# Mutations in a minibinder against a Streptomycetaceae MarR family regulator

The target was a MarR family transcriptional regulator from Streptomycetaceae.

Target sequence: MTDVSTSQSGTTAPDQRPIALVAWHATEAILRHSQAALAVIDLTQPQWWALNNIIRAKHGLTREEIRDLDVPYGMGTEVMAHAADALAHRGWLVAGADGRLTFTNQGRAGLATAKEHMARVRAEVVGDITEEEYAAAVSVLQRVTDNLA

Starting binder sequence: MKLEDYYEELRKILKREYGLDDFSAFFDFDPDPNSDPVLVPILEKDGKEINIDVFLPDKEKVKGLISDDPEELYEILKDEIKEKVEEYLEEN

Folding the sequences together gives this model.
């Protein structure tokens, strides 16, 4: 999708910048920061997304369900499934007879550590942005998405 | 008292009633307002892992109880954990 703004010329005030460009730069900065932080604890961004989705599934997820998770940036169809395979190989996940991947105790402990680490990273991203400002920004972006669905 | 202070009591109850070797837990809160929080216990019996999770409705109520009435939340969690442990042991 091209930027909904026409162009920039000269000095651009913050309120006149293209929303798509600003959102893209914020996303890029957040993901770069997140990926670097995850690497410190030996995780990749897809593994982090897989962990967060699997922990919220009451009965775990099959590899196919993980493959089909909605992830940003049009990553390959297998990136999430490969992340789950890596987590299973390192002993964080285990497959039952029904093929559903669930957490081992090692994985639960690892997730607890990762959650604490990434909470600090989230605080760095938010900085002194108020909850009201954060909610308003999210709301605007969601409304843009909804307008174009 | 904080919620975690009650976990020592629960650990003793779980050992006495079900023979569990240890207990610890953490909450997972997702930013999605429609996502239920989950308490993720770490449990073993006779060196074997017990895989249960406790899903709780109403994220804001749970957060409020953590700060304002951790004893009430603990009683809810204790009942849920015991039920899940019993179900797990009956199936395994």
């Amino acid at each position: 999708m091209t930027d909904v703004s026409t162009s920039q010329s000269g000095t651009t005030a913050p309120d006149q910048r293209p929303i798509a460009l600003v959102a893209w730069h914020a996303t890029e900065a957040i993901l770069r920061h997140s990926q670097a932080a995850l690497a410190v604890i030996d995780l990749t961004q897809p593994q982090w997304w897989a962990l967060n989705n699997i922990i919220r599934a009451k009965h775990g997820l099959t590899r196919e369900e993980i493959r089909d998770l909605d992830v940003p940036y049009g990553m390959g169809t297998e990136v999430m499934a490969h992340a789950a395979d890596a987590l299973a190989h390192r002993g964080w996940l285990v497959a039952g007879a029904d093929g559903r991947l669930t957490f081992t105790n090692q994985g639960r402990a690892g997730l607890a550590t990762a959650k604490e680490h990434m909470a600090r990273v989230r605080a760095e991203v938010v900085g002194d942005i108020t909850e009201e400002e954060y909610a308003a920004a999210v709301s605007v972006l969601q409304r843009v998405t909804d307008n174009l669905a | 008292m904080k919620l975690e202070d009650y976990y020592e009591e629960l650990r003793k109850i779980l050992k006495r009633e079900y023979g569990l070797d240890d207990f610890s837990a953490f909450f997972d809160f997702d930013p999605d307002p429609n996502s239920d929080p989950v308490l993720v216990p770490i449990l073993e019996k006779d060196g074997k892992e017990i895989n249960i999770d406790v899903f709780l409705p109403d994220k804001e109520k749970v957060k409020g109880l953590i700060s304002d009435d951790p004893e009430e939340l603990y009683e809810i969690l204790k009942d849920e954990i015991k039920e899940k442990v019993e179900e797990y042991l009956e199936e395994n």

All structures and binding changes described here were computed predictions, not laboratory measurements.

## Design 1: D28W

D28W replaced an acidic residue in the binder's first strand with a large aromatic one. The starting binder, which served as the first baseline, could not be placed reliably on the target, so D28 had no assignable contacts. The mutation yielded a binder predicted to hold the target more loosely and was dropped. Its placement was also uncertain, leaving the loss unexplained.

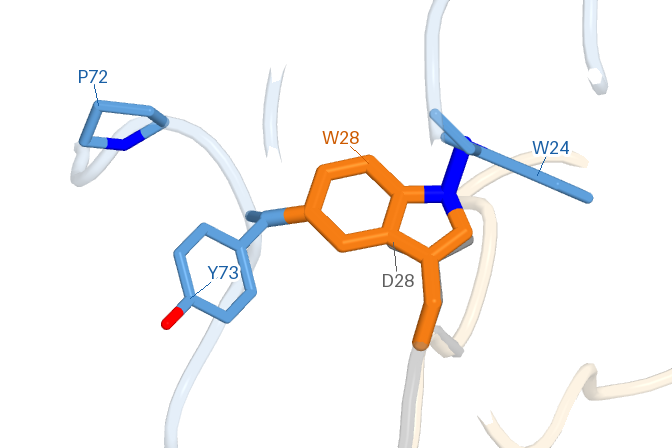
D28W near target W24, P72 and Y73, with the old binder superimposed on the new pose, the old side chain in gray, the new one in orange and target residues in blue. The close-ups each come from a single predicted structure, whose polar contacts are dashed; the description keeps to bonds found in a majority of the models.

## Design 2: P31Y

P31Y exchanged a binder loop proline, whose partners were unknown, for tyrosine. The mutation seemed to diminish predicted affinity and was not kept. No dependable binding mode emerged. Proline restricts the backbone, so its removal may have loosened the loop.

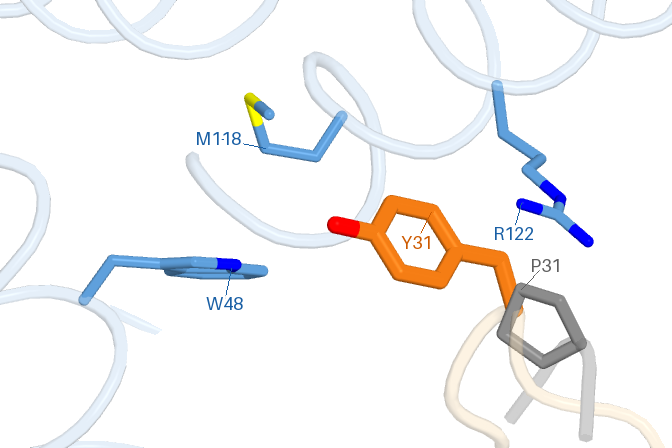
P31Y near target W48, M118 and R122, with the old binder superimposed on the new pose.

## Design 3: N51D

N51D introduced a negative charge, with little change in size, at a binder loop position that had no established contacts. Computed affinity for the target was reduced, and the baseline stood. The complex remained too uncertain to show what D51 touched.

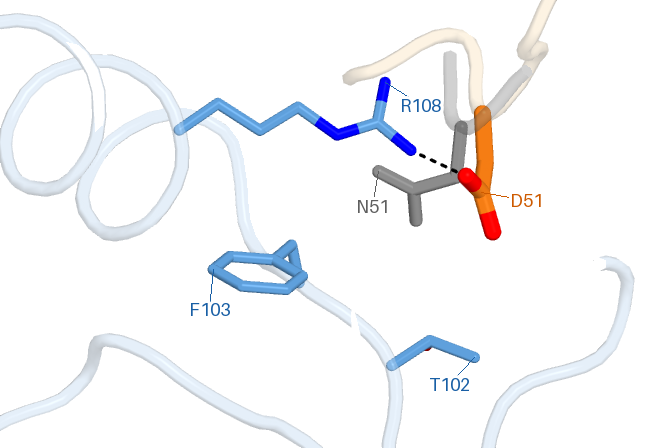
N51D near target T102, F103 and R108.

## Design 4: N51E

The binder was modified at the same unplaced asparagine through N51E, and its predicted affinity fell. N51 was retained. E51 had no reliable contacts either, so the result showed only that a longer acidic side chain also failed to help.

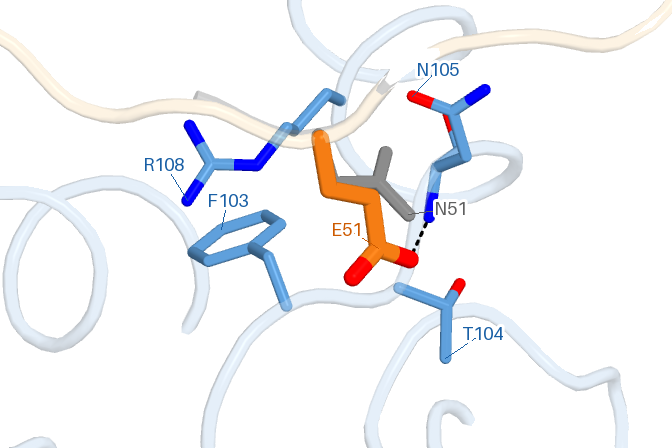
N51E near target F103, T104, N105 and R108, with the old binder superimposed on the new pose.

## Design 5: F26L/L43F/F55L

F26L/L43F/F55L was tried next, interchanging aromatic and aliphatic side chains at binder position 26 in the first strand and at loop positions 43 and 55, none of which had defined partners. Modelled binding dropped, and the set was discarded. The binder's position stayed unresolved, and the loss could not be assigned to any single mutation.

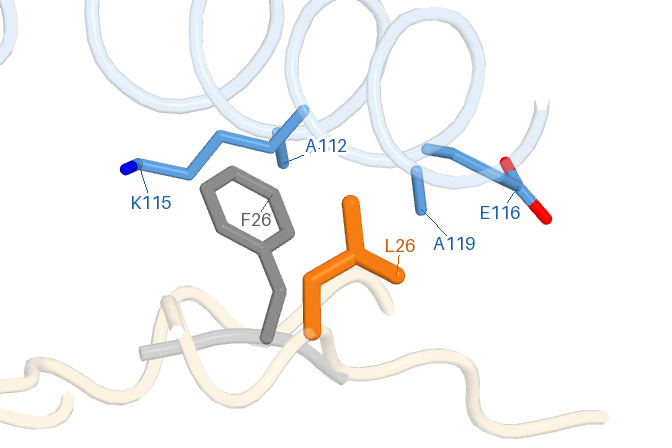
F26L near target A112, K115, E116 and A119, with the old binder superimposed on the new pose.

## Design 6: F26A

F26A cut binder F26, still without known contacts, back to a methyl side chain. This yielded a looser binder in the prediction, and phenylalanine was kept. The ring may have supported the fold or an interface, but the complex was too poorly defined to tell which.

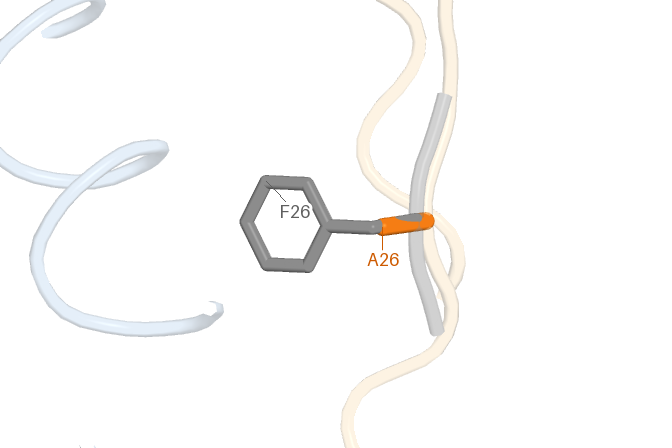
F26A, with the old binder superimposed on the new pose and no target residue near enough to draw.

## Design 7: N51I

N51I placed a branched hydrocarbon at binder N51, whose partners remained undetermined. It seemed to diminish computed affinity, and the starting sequence remained the baseline. No trustworthy contacts appeared. Acidic and hydrophobic replacements had both fared worse, suggesting that a neutral, polar amide suited this loop.

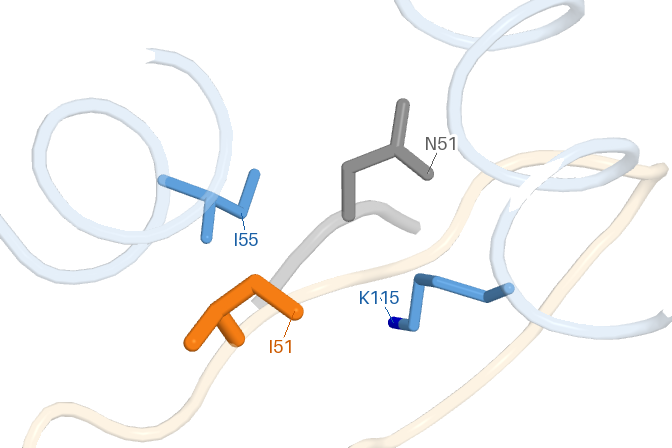
N51I near target I55 and K115, with the old binder superimposed on the new pose.

## Design 8: V38I

V38I lengthened a valine in the binder's second strand, also without assigned contacts, by one carbon. Predicted affinity after the mutation was improved, and this design became the baseline.

The binder now adopted a well-defined pose, with I38 resting against target R56. Isoleucine preserves the β-branching that suits a strand, and its extra reach may have helped it meet the arginine, whose long side chain offers nonpolar surface as well as charge.

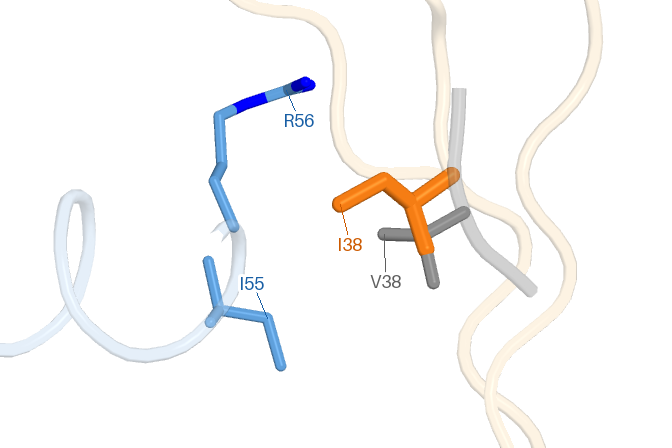
V38I near target I55 and R56.

## Design 9: D36E

Binder D36, in a loop, formed a hydrogen bond through its backbone to target R56. The binder was modified through D36E, and its modelled affinity rose. The mutation joined V38I in the baseline.

E36 kept both the negative charge and the backbone bond, so the contacts did not explain the gain. A longer acidic side chain might have been better placed to respond to the positive charge of target R56 and K58.

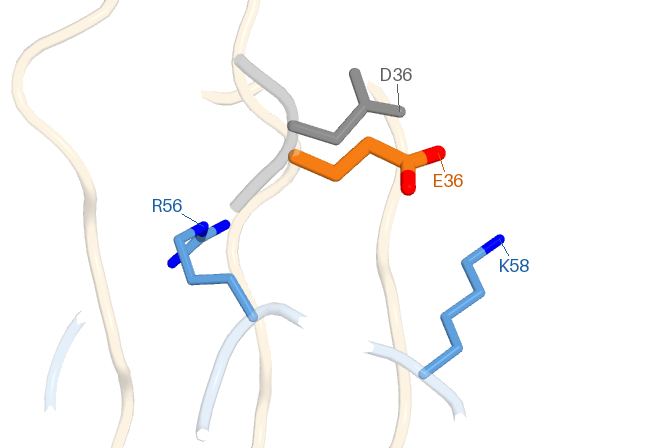
D36E near target R56 and K58.

## Design 10: E60K

E60K reversed a charge in the binder's second helix, where E60 made no persistent contact with the target. When it was tried, predicted binding dropped sharply, and the mutation was rejected.

The binder could no longer be placed with confidence. The effect was presumably indirect: lysine may have disturbed charge pairing within the binder or weakened its attraction to a site rich in basic residues.

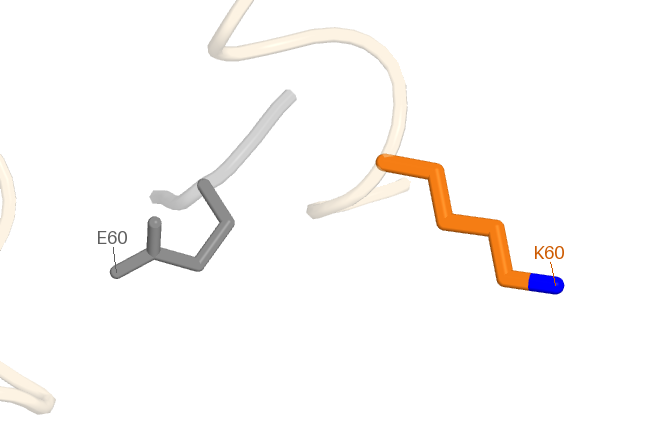
E60K, with the variant superimposed on the earlier design's pose and no target residue near enough to draw.

## Design 11: F27I/F29Y/E49A

F27I/F29Y/E49A altered the binder's first strand at position 27 and loops at positions 29 and 49. F27 had grazed target K115, and F29 had lightly contacted target R56 and K115. E49 had lain against target T104 and N105 and hydrogen-bonded to the N105 backbone. Together, the mutations yielded a binder predicted to be much looser, and none was carried forward.

I27 made no lasting contact, while Y29 kept the same marginal ones. A49 still touched target N105 but lost the hydrogen bond and the T104 contact, and binder F26 parted from target K115. The inability of alanine's side chain to accept a hydrogen bond was a plausible cause, although E49A was not tested alone.

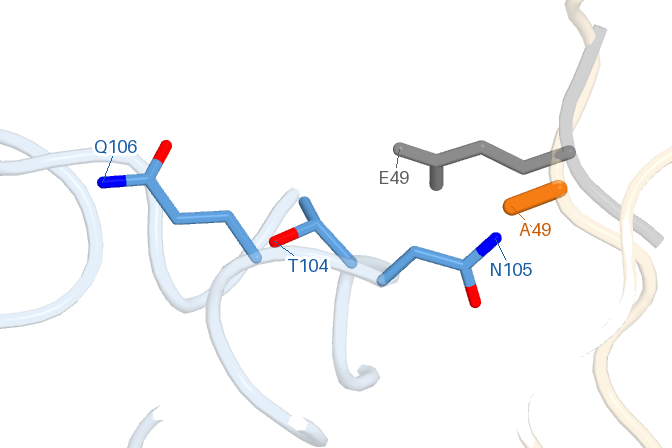
E49A near target T104, N105 and Q106.

## Design 12: S35Y/E49D/D53N

S35Y/E49D/D53N changed three binder loop residues. S35 had only brushed target R56, E49 had contacted target T104 and N105 as described above, and D53 had formed a salt bridge with target R108. The combination seemed to enhance predicted affinity greatly and became the baseline.

Y35 lay against target R56, and N53 hydrogen-bonded to target R108. D49 gave up target T104 but stayed against N105, hydrogen-bonding to both its backbone and its side chain. Elsewhere, binder I38 gained contact with target I55. Binder F26 no longer touched target K115, while target R56 lost its salt bridge to binder D28 and its packing with binder D30.

The tyrosine ring probably offered arginine a broader surface than serine could, and the shorter aspartate may have fitted target N105 more closely. This design alone could not apportion the gain.

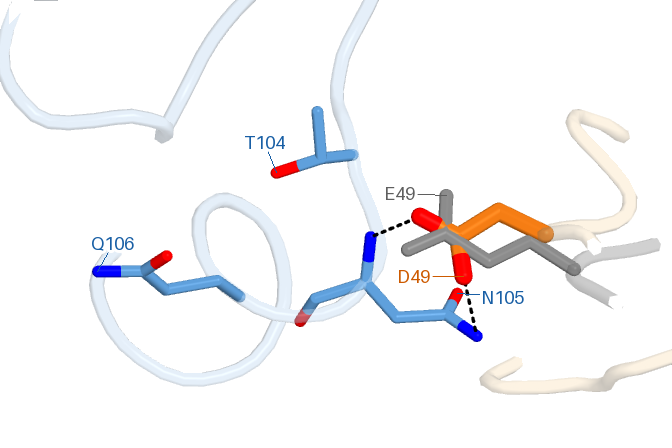
E49D near target T104, N105 and Q106.

## Design 13: N53D

N53D restored the original aspartate where binder N53 had hydrogen-bonded to target R108. Computed affinity after this reversion was reduced, so N53 stayed.

D53 again formed the salt bridge with target R108. The comparison isolated position 53 and showed that the neutral amide was favored in this background. A carboxylate is more costly to remove from water than an amide, and the ion pair may not have repaid that cost.

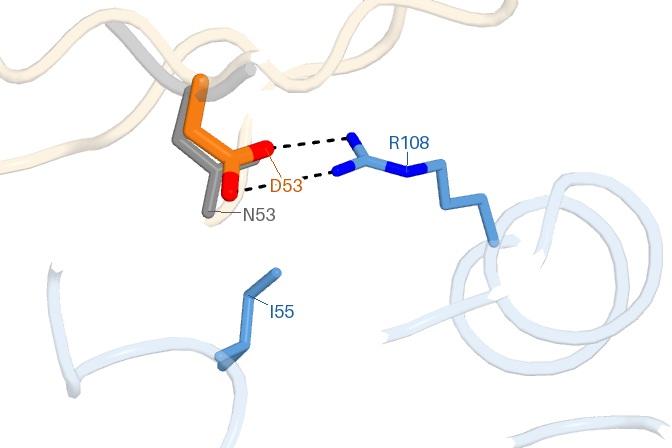
N53D near target I55 and R108.

## Design 14: F26V

In the baseline, binder F26 was seated against R108, L111 and A112 on a target helix. The binder was modified through F26V, and its predicted affinity fell steeply. The baseline was unchanged.

V26 reached only target A112. Binder I38 also lost target I55, while binder D28 regained its salt bridge with target R56 and binder N53 formed a hydrogen bond to the I55 backbone. Valine was probably too short to cover the helix surface, and the added polar contacts apparently did not compensate.

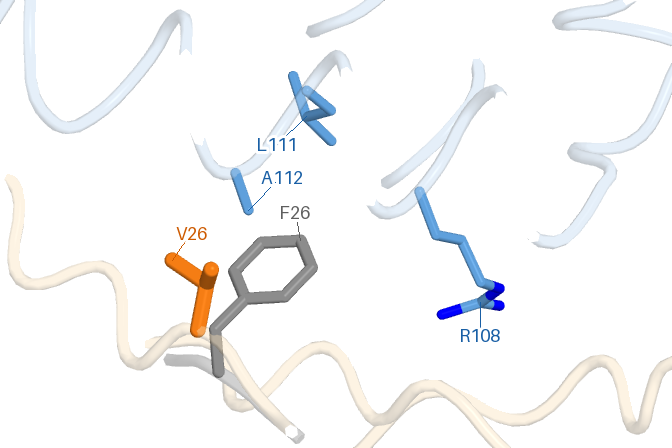
F26V near target R108, L111 and A112.

## Design 15: F26D

F26D was tried at the same position, substituting a small acidic group for the ring that covered target R108, L111 and A112. Modelled binding dropped, and F26 was retained.

Like valine, D26 touched only target A112, and it formed no salt bridge with target R108. Together with F26A and F26V, this suggested that the position needed the size and reach of the ring.

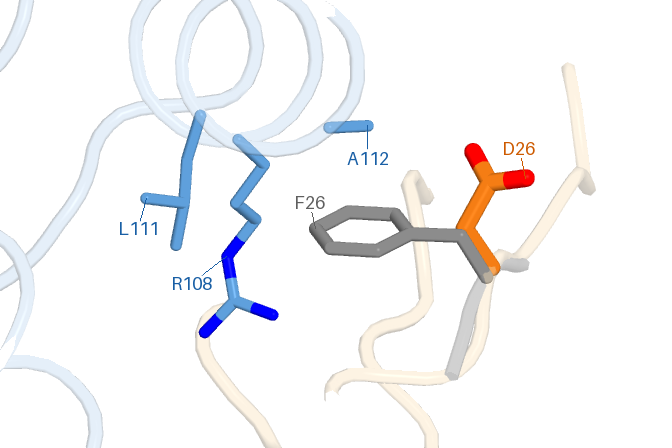
F26D near target R108, L111 and A112.

## Final design: S35Y/D36E/V38I/E49D/D53N

Design 12 was the best overall. It was predicted to bind far better than the starting sequence, with a confidently modelled interface.

Final binder sequence: MKLEDYYEELRKILKREYGLDDFSAFFDFDPDPNYEPILVPILEKDGKDININVFLPDKEKVKGLISDDPEELYEILKDEIKEKVEEYLEEN

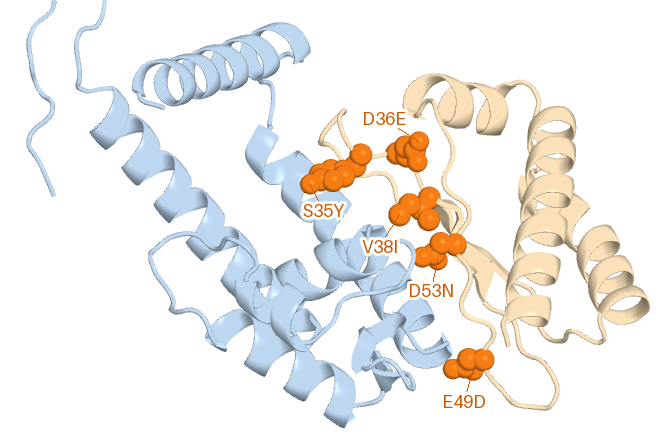
The final complex, with the target in pale blue, the binder in pale orange and the side chains that differ from the start as orange spheres.

The predictions favored a binder that met this largely basic site with nonpolar packing as well as polar bonds. Packing came from an aromatic ring at binder position 26 against target R108, L111 and A112, and from branched aliphatic residues along the second strand: I38 against target I55, V40 against target I55 and R108, and I42 against target N105, R108 and A109. Binder Y35 and F55 added aromatic surface against target R56, with F55 also reaching K58, while binder P31 met target R122.

Hydrogen bonding centered on target N105 and R108. The former engaged the short acidic side chain of binder D49 and the backbone of binder L43. The latter engaged the binder backbone at P41 and I52 and the neutral amides of binder N51 and N53, with N51 also bonding to target T102. Binder D28 and D30 formed salt bridges with target K115 and R56, respectively, and glutamate was preferred to aspartate at binder position 36. Several of these residues, including D30, V40 and I42, were never varied, so their roles were inferred from the modelled structure alone.

The predictions disfavored shrinking binder F26, placing lysine at binder position 60, and the F27I/F29Y/E49A combination. Less certainly, since the pose was then undefined, they disfavored replacing binder N51 or placing bulky aromatics at positions 28 and 31. Added negative charge was no shortcut at this basic site: acidic residues at binder positions 26, 51 and 53 all lowered predicted affinity.